Client: The target is an HTH deoR-type domain-containing protein from Enterococcus, and the binder is a 93-residue minibinder.

Target sequence: MKVVIGGRIGMIENYIEKEIMRQVKLTEYLYECKKLVISDVAKRLDVSFNTIKRDFDRLVFQLEDYIVSYEITKTHMTVWFDTIYTRYDLIKQIYSYSKF

Starting design: PSPETRREVARLLAEARSLKRRVERWMRAGGGSPYDTPGDLEREAARILRAAREALAALERRSRPPSPAERELIANARRVVNISAYLLEFLRQ

Backbone model:
């Protein structure tokens, strides 16, 4: 559902774009590296540790059908993606939830 | 872990995945599916979430470290909780 509220539309879209780009970056990091140190990712993306953990939970929800397995510990997160899917397939799925 | 518990966790995971695909279809079709009303989808997500939490609580009730097989079941039950909780939150917006 799209909400139209004067100047607030611009702020909502900008916030959504930032969340989407963070989600895309996290997905790309996991695709390339498989295993990440959570604190390093939080620092690189300039967000809190808890924000990255919430991003991970959302990522594995959105990409459930593309993931063989995943693990998250107090310090690391790991995702094994199904090898039949490309980076493009994963990013396309992320954008399908944003509708932008 | 008992064969019954393994089957239940597997069933819940399959149900959660099926529900996710049905919710995604509803999203893409603009919520117009006559077979999947938002209310029915929400009730199903809530049912799966409750069952997954109960299974997880039962698996985690032990005071000793879980075996590798128990860890795998706990991980899968948590996966079901994650899927169903996100679906429920999404449907209640």
């Amino acid at each position: 559902m799209k909400v139209v509220i004067g100047g607030r539309i611009g702020m909502i879209e900008n916030y959504i774009e930032k969340e989407i780009m963070r989600q895309v970056k996290l997905t790309e990091y996991l695709y390339e590296c498989k295993k990440l140190v959570i604190s390093d990712v939080a620092k690189r993306l300039d967000v809190s540790f808890n924000t990255i953990k919430r991003d991970f939970d959302r990522l594995v929800f959105q990409l459930e059908d593309y993931i063989v397995s995943y693990e998250i510990t107090k310090t690391h997160m790991t995702v094994w993606f199904d090898t039949i899917y490309t980076r493009y397939d994963l990013i396309k799925q992320i954008y399908s939830y944003s509708k932008f | 872990p008992s064969p019954e518990t393994r089957r239940e966790v597997a069933r819940l995971l399959a149900e959660a995945r099926s529900l996710k695909r049905r919710v995604e279809r509803w999203m893409r079709a603009g919520g117009g599916s006559p077979y999947d009303t938002p209310g029915d989808l929400e009730r199903e997500a809530a049912r799966i979430l409750r069952a997954a939490r109960e299974a997880l609580a039962a698996l985690e009730r032990r005071s000793r470290p879980p075996s590798p097989a128990e860890r795998e079941l706990i991980a899968n039950a948590r996966r079901v909780v994650n899927i169903s909780a996100y679906l429920l939150e999404f449907l209640r917006q």

How does it sit?

Consultant: Every structure and effect on binding here is a computed prediction, not a measurement. The binder uses helices 1 and 3. From helix 1, R17 and R21 form salt bridges with target E64 and D65, K20 lies against target F61, and E24 and M27 meet target Y97. From helix 3, R79 reaches target E64 and Y70, N82 hydrogen-bonds to target D57's backbone, I83 touches target E64, and Y86 and L87 cover target F61. Substitutions are made on the best binder so far, the template.

Client: What do G32R, A75S and R92Q do?

Consultant: Predicted binding is essentially unchanged, so the template stays. Loop position 32 and helix 3 position 92 make no lasting target contact before or after, while S75, also on helix 3, just brushes target Y70.

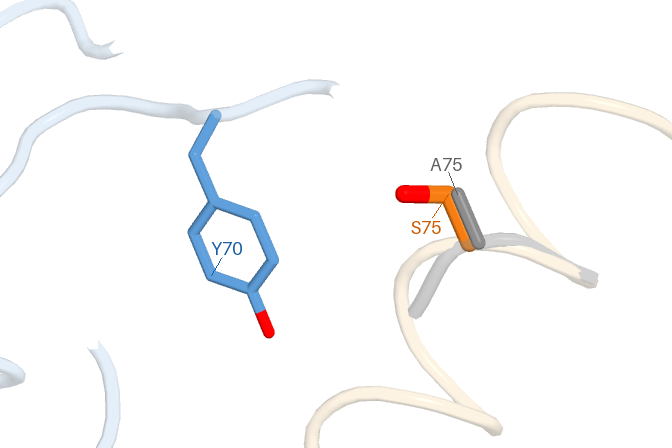
A75S beside target Y70, with the old side chain gray, the new one orange and target residues blue. These views use one predicted model apiece and draw its polar contacts as dashes; the text goes by what most predictions agree on, which may be fewer bonds.

Client: And R17V, R28E and Y86R?

Consultant: That design is predicted to weaken binding sharply and has no reliable placement. Valine cannot keep R17's salt bridge to target E64, and arginine at 86 would bring positive charge near target R58. Either could matter more than R28, which only grazes the target from helix 1.

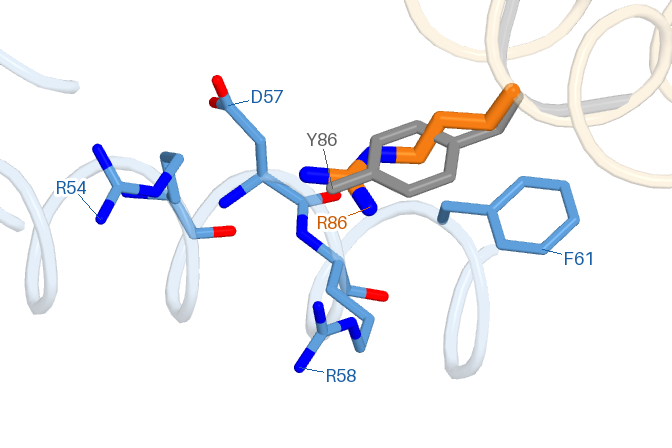
Y86R laid onto the template's pose, with target R54, D57, R58 and F61.

Client: What about E24M, Y86I and F90D?

Consultant: They are predicted to strengthen binding greatly, and this becomes the template. M24 keeps contact with target Y97, giving up glutamate's hydrogen bonds but also removing a negative charge near target D65. I86 rests on target R58 and F61 without tyrosine's backbone hydrogen bond. On helix 3, where F90 had no steady contact, D90 forms a salt bridge with target R58 and a hydrogen bond with target Y97. Binder K20 and E89 also gain salt bridges, to target E64 and R54 respectively. Better charge matching is a plausible cause, though no substitution is isolated.

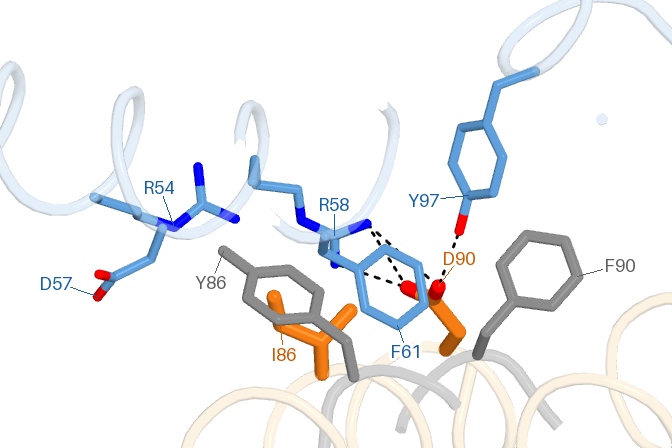
Y86I and F90D with target R54, D57, R58, F61 and Y97.

Client: How do M24L and I83R fare?

Consultant: The pair is predicted to weaken binding considerably. L24 still touches target Y97, and R83 keeps isoleucine's contact with target F61 while adding a salt bridge to target E64. These contacts don't explain the loss.

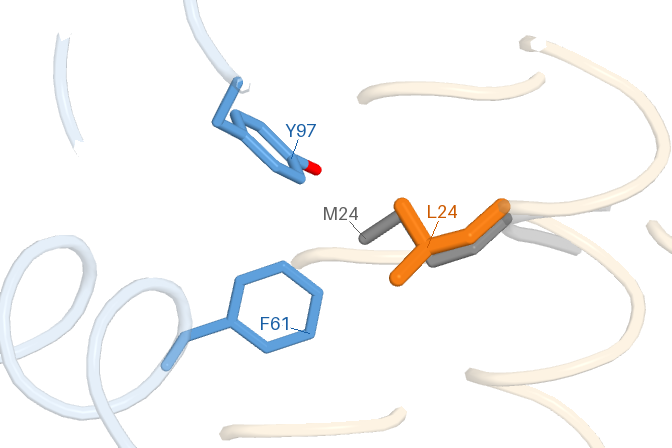
M24L with target F61 and Y97.

Client: R17L, I83L and L87Q?

Consultant: Predicted binding falls steeply, and the binder's position becomes uncertain. L17 cannot pair with the charge of target E64. I83 and L87 both lie against target F61, so reshaping one and making the other polar may spoil that hydrophobic contact.

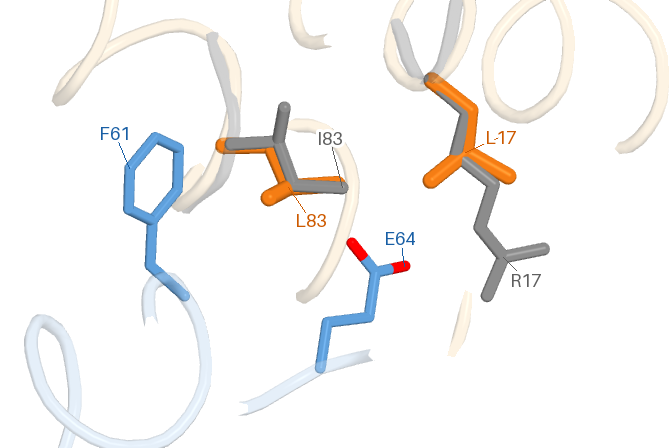
I83L and R17L laid onto the template's pose, with target F61 and E64.

Client: What happens with K20S, I86L and D90N?

Consultant: These are predicted to weaken binding greatly, leaving no trustworthy pose. Serine is probably too short to replace K20 at target F61 and E64, and neutral N90 cannot form a salt bridge to target R58. Leucine's effect at 86 can't be separated out.

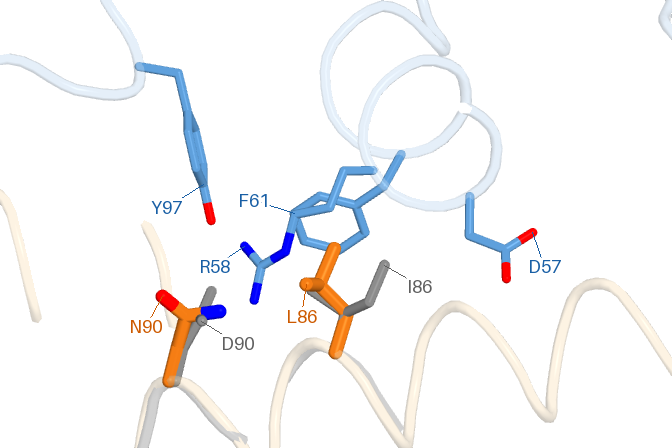
I86L and D90N laid onto the template's pose, with target D57, R58, F61 and Y97.

Client: And R17E, N82V and I83L?

Consultant: Much weaker binding is predicted, with no dependable arrangement. E17 would face a like charge in target E64, valine lacks the amide with which N82 can bond to target D57's backbone, and L83 changes the shape offered to target F61.

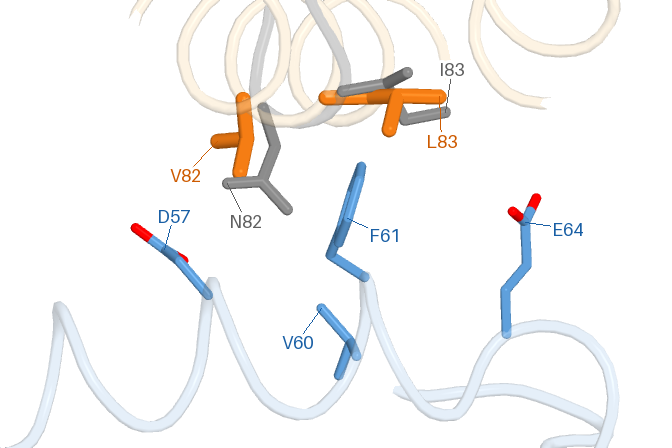
N82V and I83L laid onto the template's pose, with target D57, V60, F61 and E64.

Client: What of K20P with N82D?

Consultant: The combination is predicted to weaken binding severely, and its placement is unreliable. Proline removes the lysine that meets target F61 and E64 and may distort helix 1. Aspartate at 82 would put negative charge beside target D57.

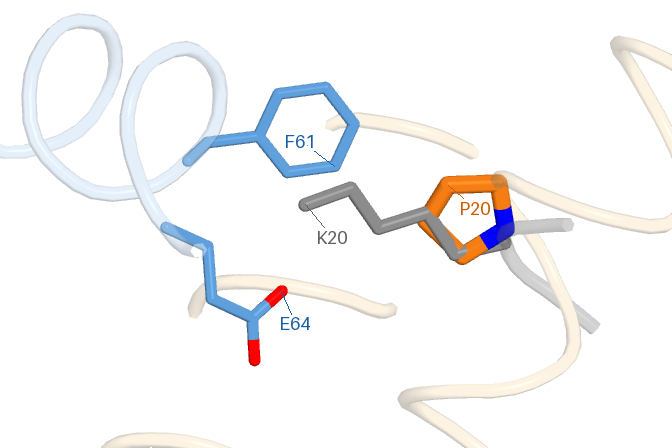
K20P laid onto the template's pose, with target F61 and E64.

Client: R79W and L87I?

Consultant: Predicted binding drops a long way, without a clear pose. In this template R79 only skims target Y70, so there is little contact to lose. Tryptophan may be too bulky, or beta-branched I87 may fit target F61 less well than leucine.

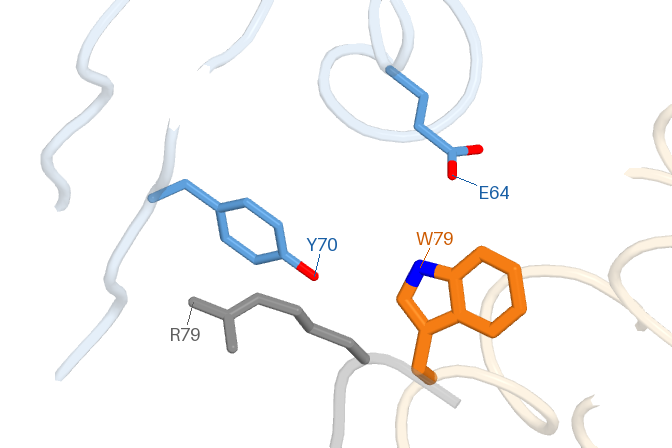
R79W with target E64 and Y70.

Client: How about M27L and I86Y?

Consultant: They are predicted to weaken binding markedly, and the pose is doubtful. M27 now lies against target F100, and I86 against target R58 and F61. Tyrosine sits at 86 in the starting design, so any problem with it may depend on its neighbors, and M27L could equally be responsible.

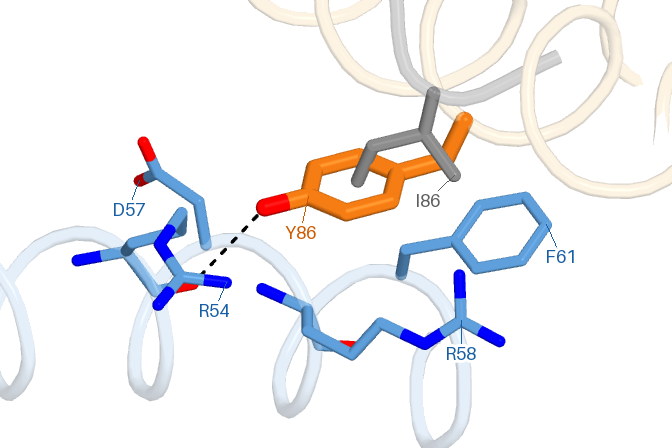
I86Y with target R54, D57, R58 and F61.

Client: And M27P with L87D?

Consultant: A large loss of binding is predicted, with no settled placement. Proline could disrupt helix 1 where it meets target F100, and aspartate would replace a hydrophobic contact on target F61 with a charge that is costly to bury.

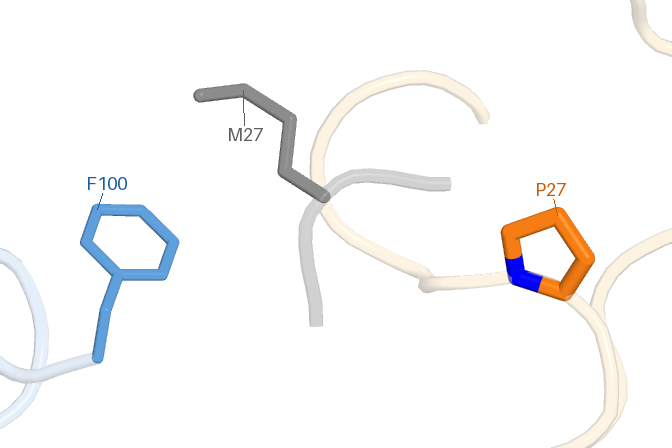
M27P laid onto the template's pose, with target F100.

Client: What do M27Q, N82H and E89Q do?

Consultant: This design is predicted to weaken binding substantially and cannot be placed reliably. Q89, on helix 3, lacks the charge for E89's salt bridges to target R54 and R58. Q27 offers target F100 a more polar partner, and histidine may not reproduce N82's bond to target D57.

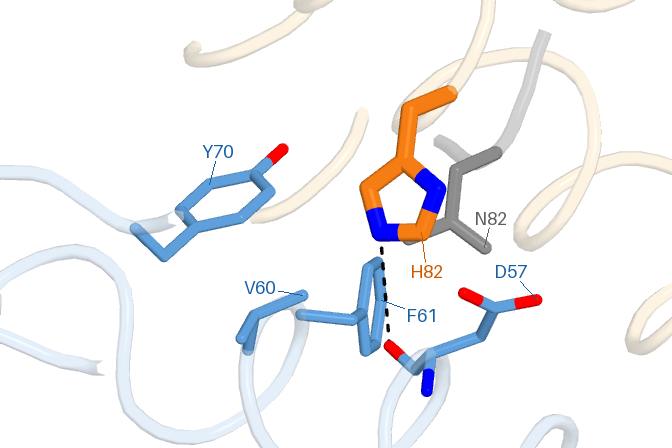
N82H with target D57, V60, F61 and Y70.

Client: S18E, D36E and R79M?

Consultant: Predicted binding stays about level, and the template is kept. Position 18 on helix 1 and loop position 36 remain without steady target contact. M79 settles against target V60 and Y70, a closer contact than arginine's, but with no evident gain here.

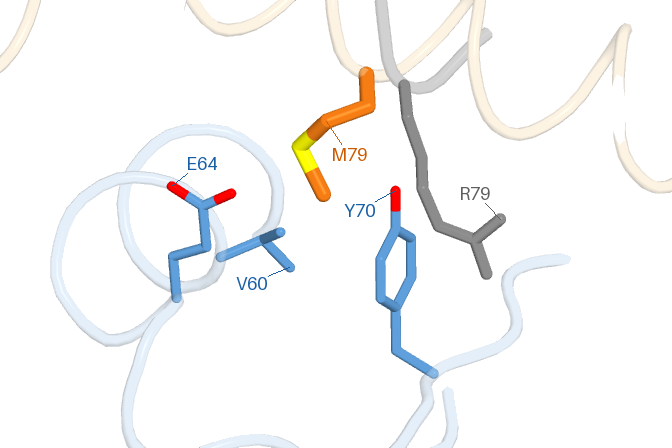
R79M with target V60, E64 and Y70.

Client: What about N82G, I83L and E89L?

Consultant: These are predicted to weaken binding heavily, leaving the pose unresolved. Glycine removes the side chain facing target D57 and may loosen helix 3. L89 cannot form salt bridges with target R54 or R58, and L83 again alters the surface facing target F61.

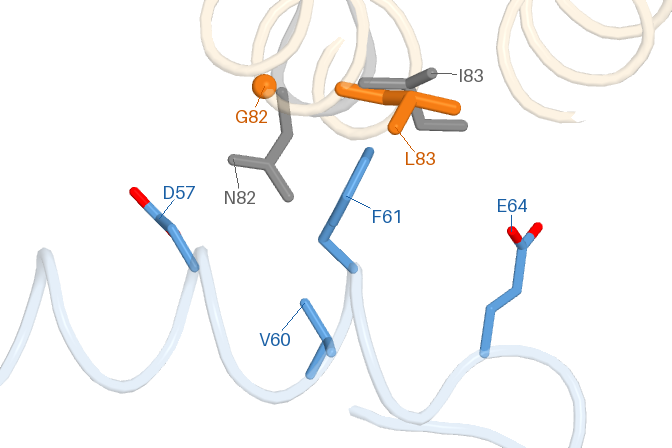
N82G and I83L laid onto the template's pose, with target D57, V60, F61 and E64.

Client: And V23I, N82D and I86R?

Consultant: Binding is predicted to be far weaker, with no credible pose. V23, on helix 1, has no steady target contact. Charge repulsion is a likelier explanation, since D82 would sit near target D57 and R86 near target R58.

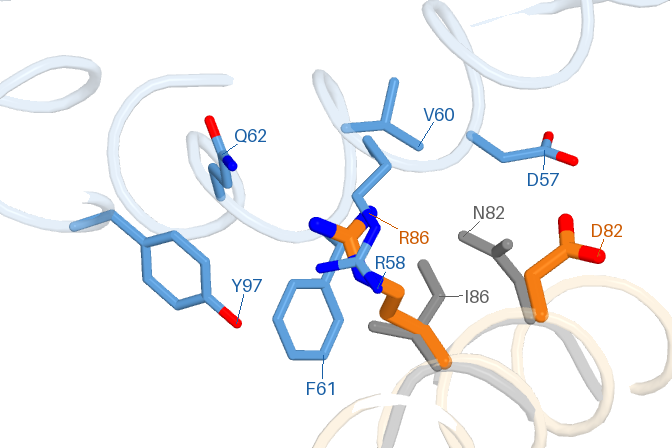
I86R and N82D laid onto the template's pose, with target D57, R58, V60, F61, Q62 and Y97.

Client: How do R17K, A75S and R79M fare?

Consultant: Together they are predicted to strengthen binding, giving a new template. K17 keeps the salt bridge to target E64 and also rests against it. S75, where alanine had no steady contact, touches target S69 and hydrogen-bonds to target Y70's backbone. M79 nestles among target V60, E64, I67 and Y70. Binder R78 gains a backbone hydrogen bond to target Y70, and N82 shifts toward target V60 and F61, while E89 loses target R54. A75S and R79M each appeared earlier in designs with level predictions, so the gain may come from their pairing or from K17.

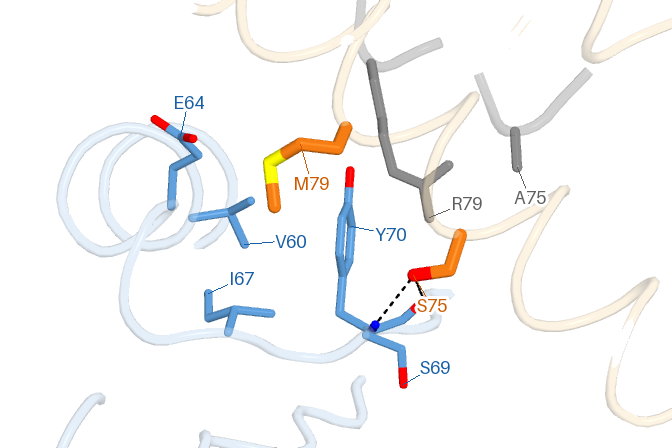
R79M and A75S with target V60, E64, I67, S69 and Y70.

Client: M24L, N82F and E89D?

Consultant: That set is predicted to weaken binding greatly, and the placement is uncertain. Phenylalanine cannot make N82's hydrogen bonds to the backbone of target D57 and F61. The shorter D89 may not reach target R58, and L24 may fit target F61 and Y97 less well than methionine.

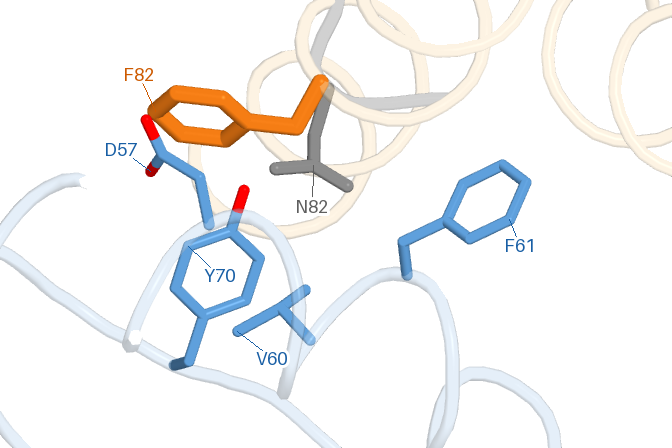
N82F laid onto the template's pose, with target D57, V60, F61 and Y70.

Client: And K17R, K20G and E89A?

Consultant: Predicted binding declines sharply, with no firm pose. Arginine at 17 pairs with target E64 in earlier templates, so suspicion falls on the others. G20 has no side chain for target F61 and E64, and A89 no charge for target R58.

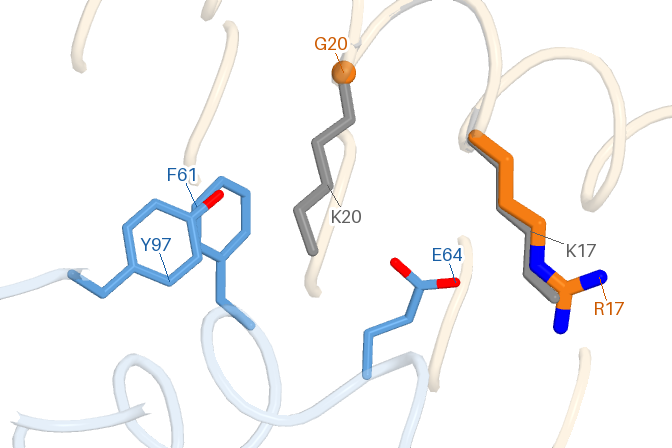
K17R and K20G laid onto the template's pose, with target F61, E64 and Y97.

Client: What do S63A and E72Q do?

Consultant: The pair is predicted to strengthen binding and is carried forward. Loop position 63 has no steady target contact either way. On helix 3, Q72 hydrogen-bonds to target V68's backbone, where glutamate had no lasting contact, plausibly because an amide can donate a hydrogen bond. Binder R78 gains contact with target I72, and N82 moves from target V60 and F61 back toward D57. Neither substitution is tested alone.

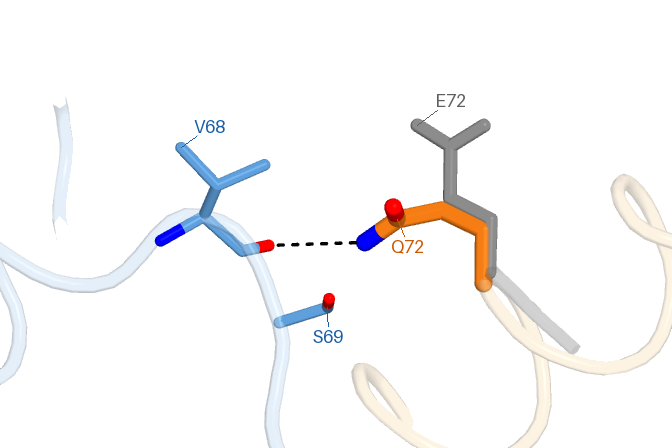
E72Q with target V68 and S69.

Client: Which design is best overall?

Consultant: This last one, which has a confidently modelled interface and is predicted to bind far more strongly than the start. It carries R17K, E24M, S63A, E72Q, A75S, R79M, Y86I and F90D.

Final design: PSPETRREVARLLAEAKSLKRRVMRWMRAGGGSPYDTPGDLEREAARILRAAREALAALERRARPPSPAERQLISNARMVVNISAILLEDLRQ

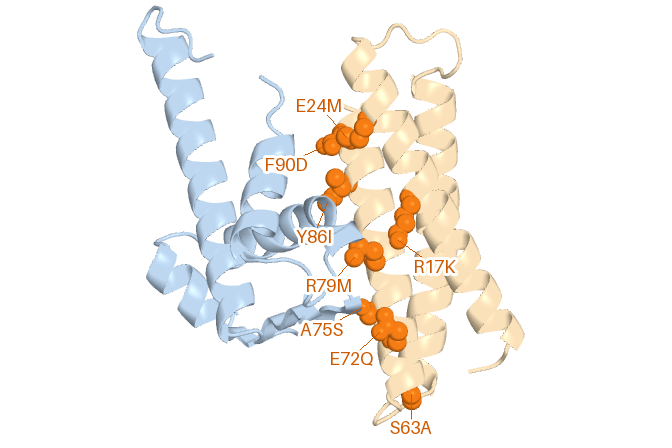
The whole final complex, target pale blue and binder pale orange, with side chains that differ from the start as orange spheres.

Client: So what does this target want from a binder?

Consultant: The predictions favor a hydrophobic center flanked by matched charges. Binder I83, I86 and L87 cover target F61, M24 meets target Y97, and flexible M79 fits beside target V60, I67 and Y70. Positive side chains at binder 17 and 20 pair with target E64, and acidic ones at 89 and 90 with target R58, while binder R71 pairs with target E71. Neutral polar side chains suit the target's exposed backbone: binder N82 at D57, Q72 at V68 and S75 at Y70.

The predictions disfavor designs that strip those charges, place like charges together, put proline or glycine in the contacting helices, or make 83 or 87 polar. Every design replacing N82 also fares poorly, and even conservative swaps around target F61 deserve caution. Since the substitutions all come in groups, these preferences are inferences about individual positions.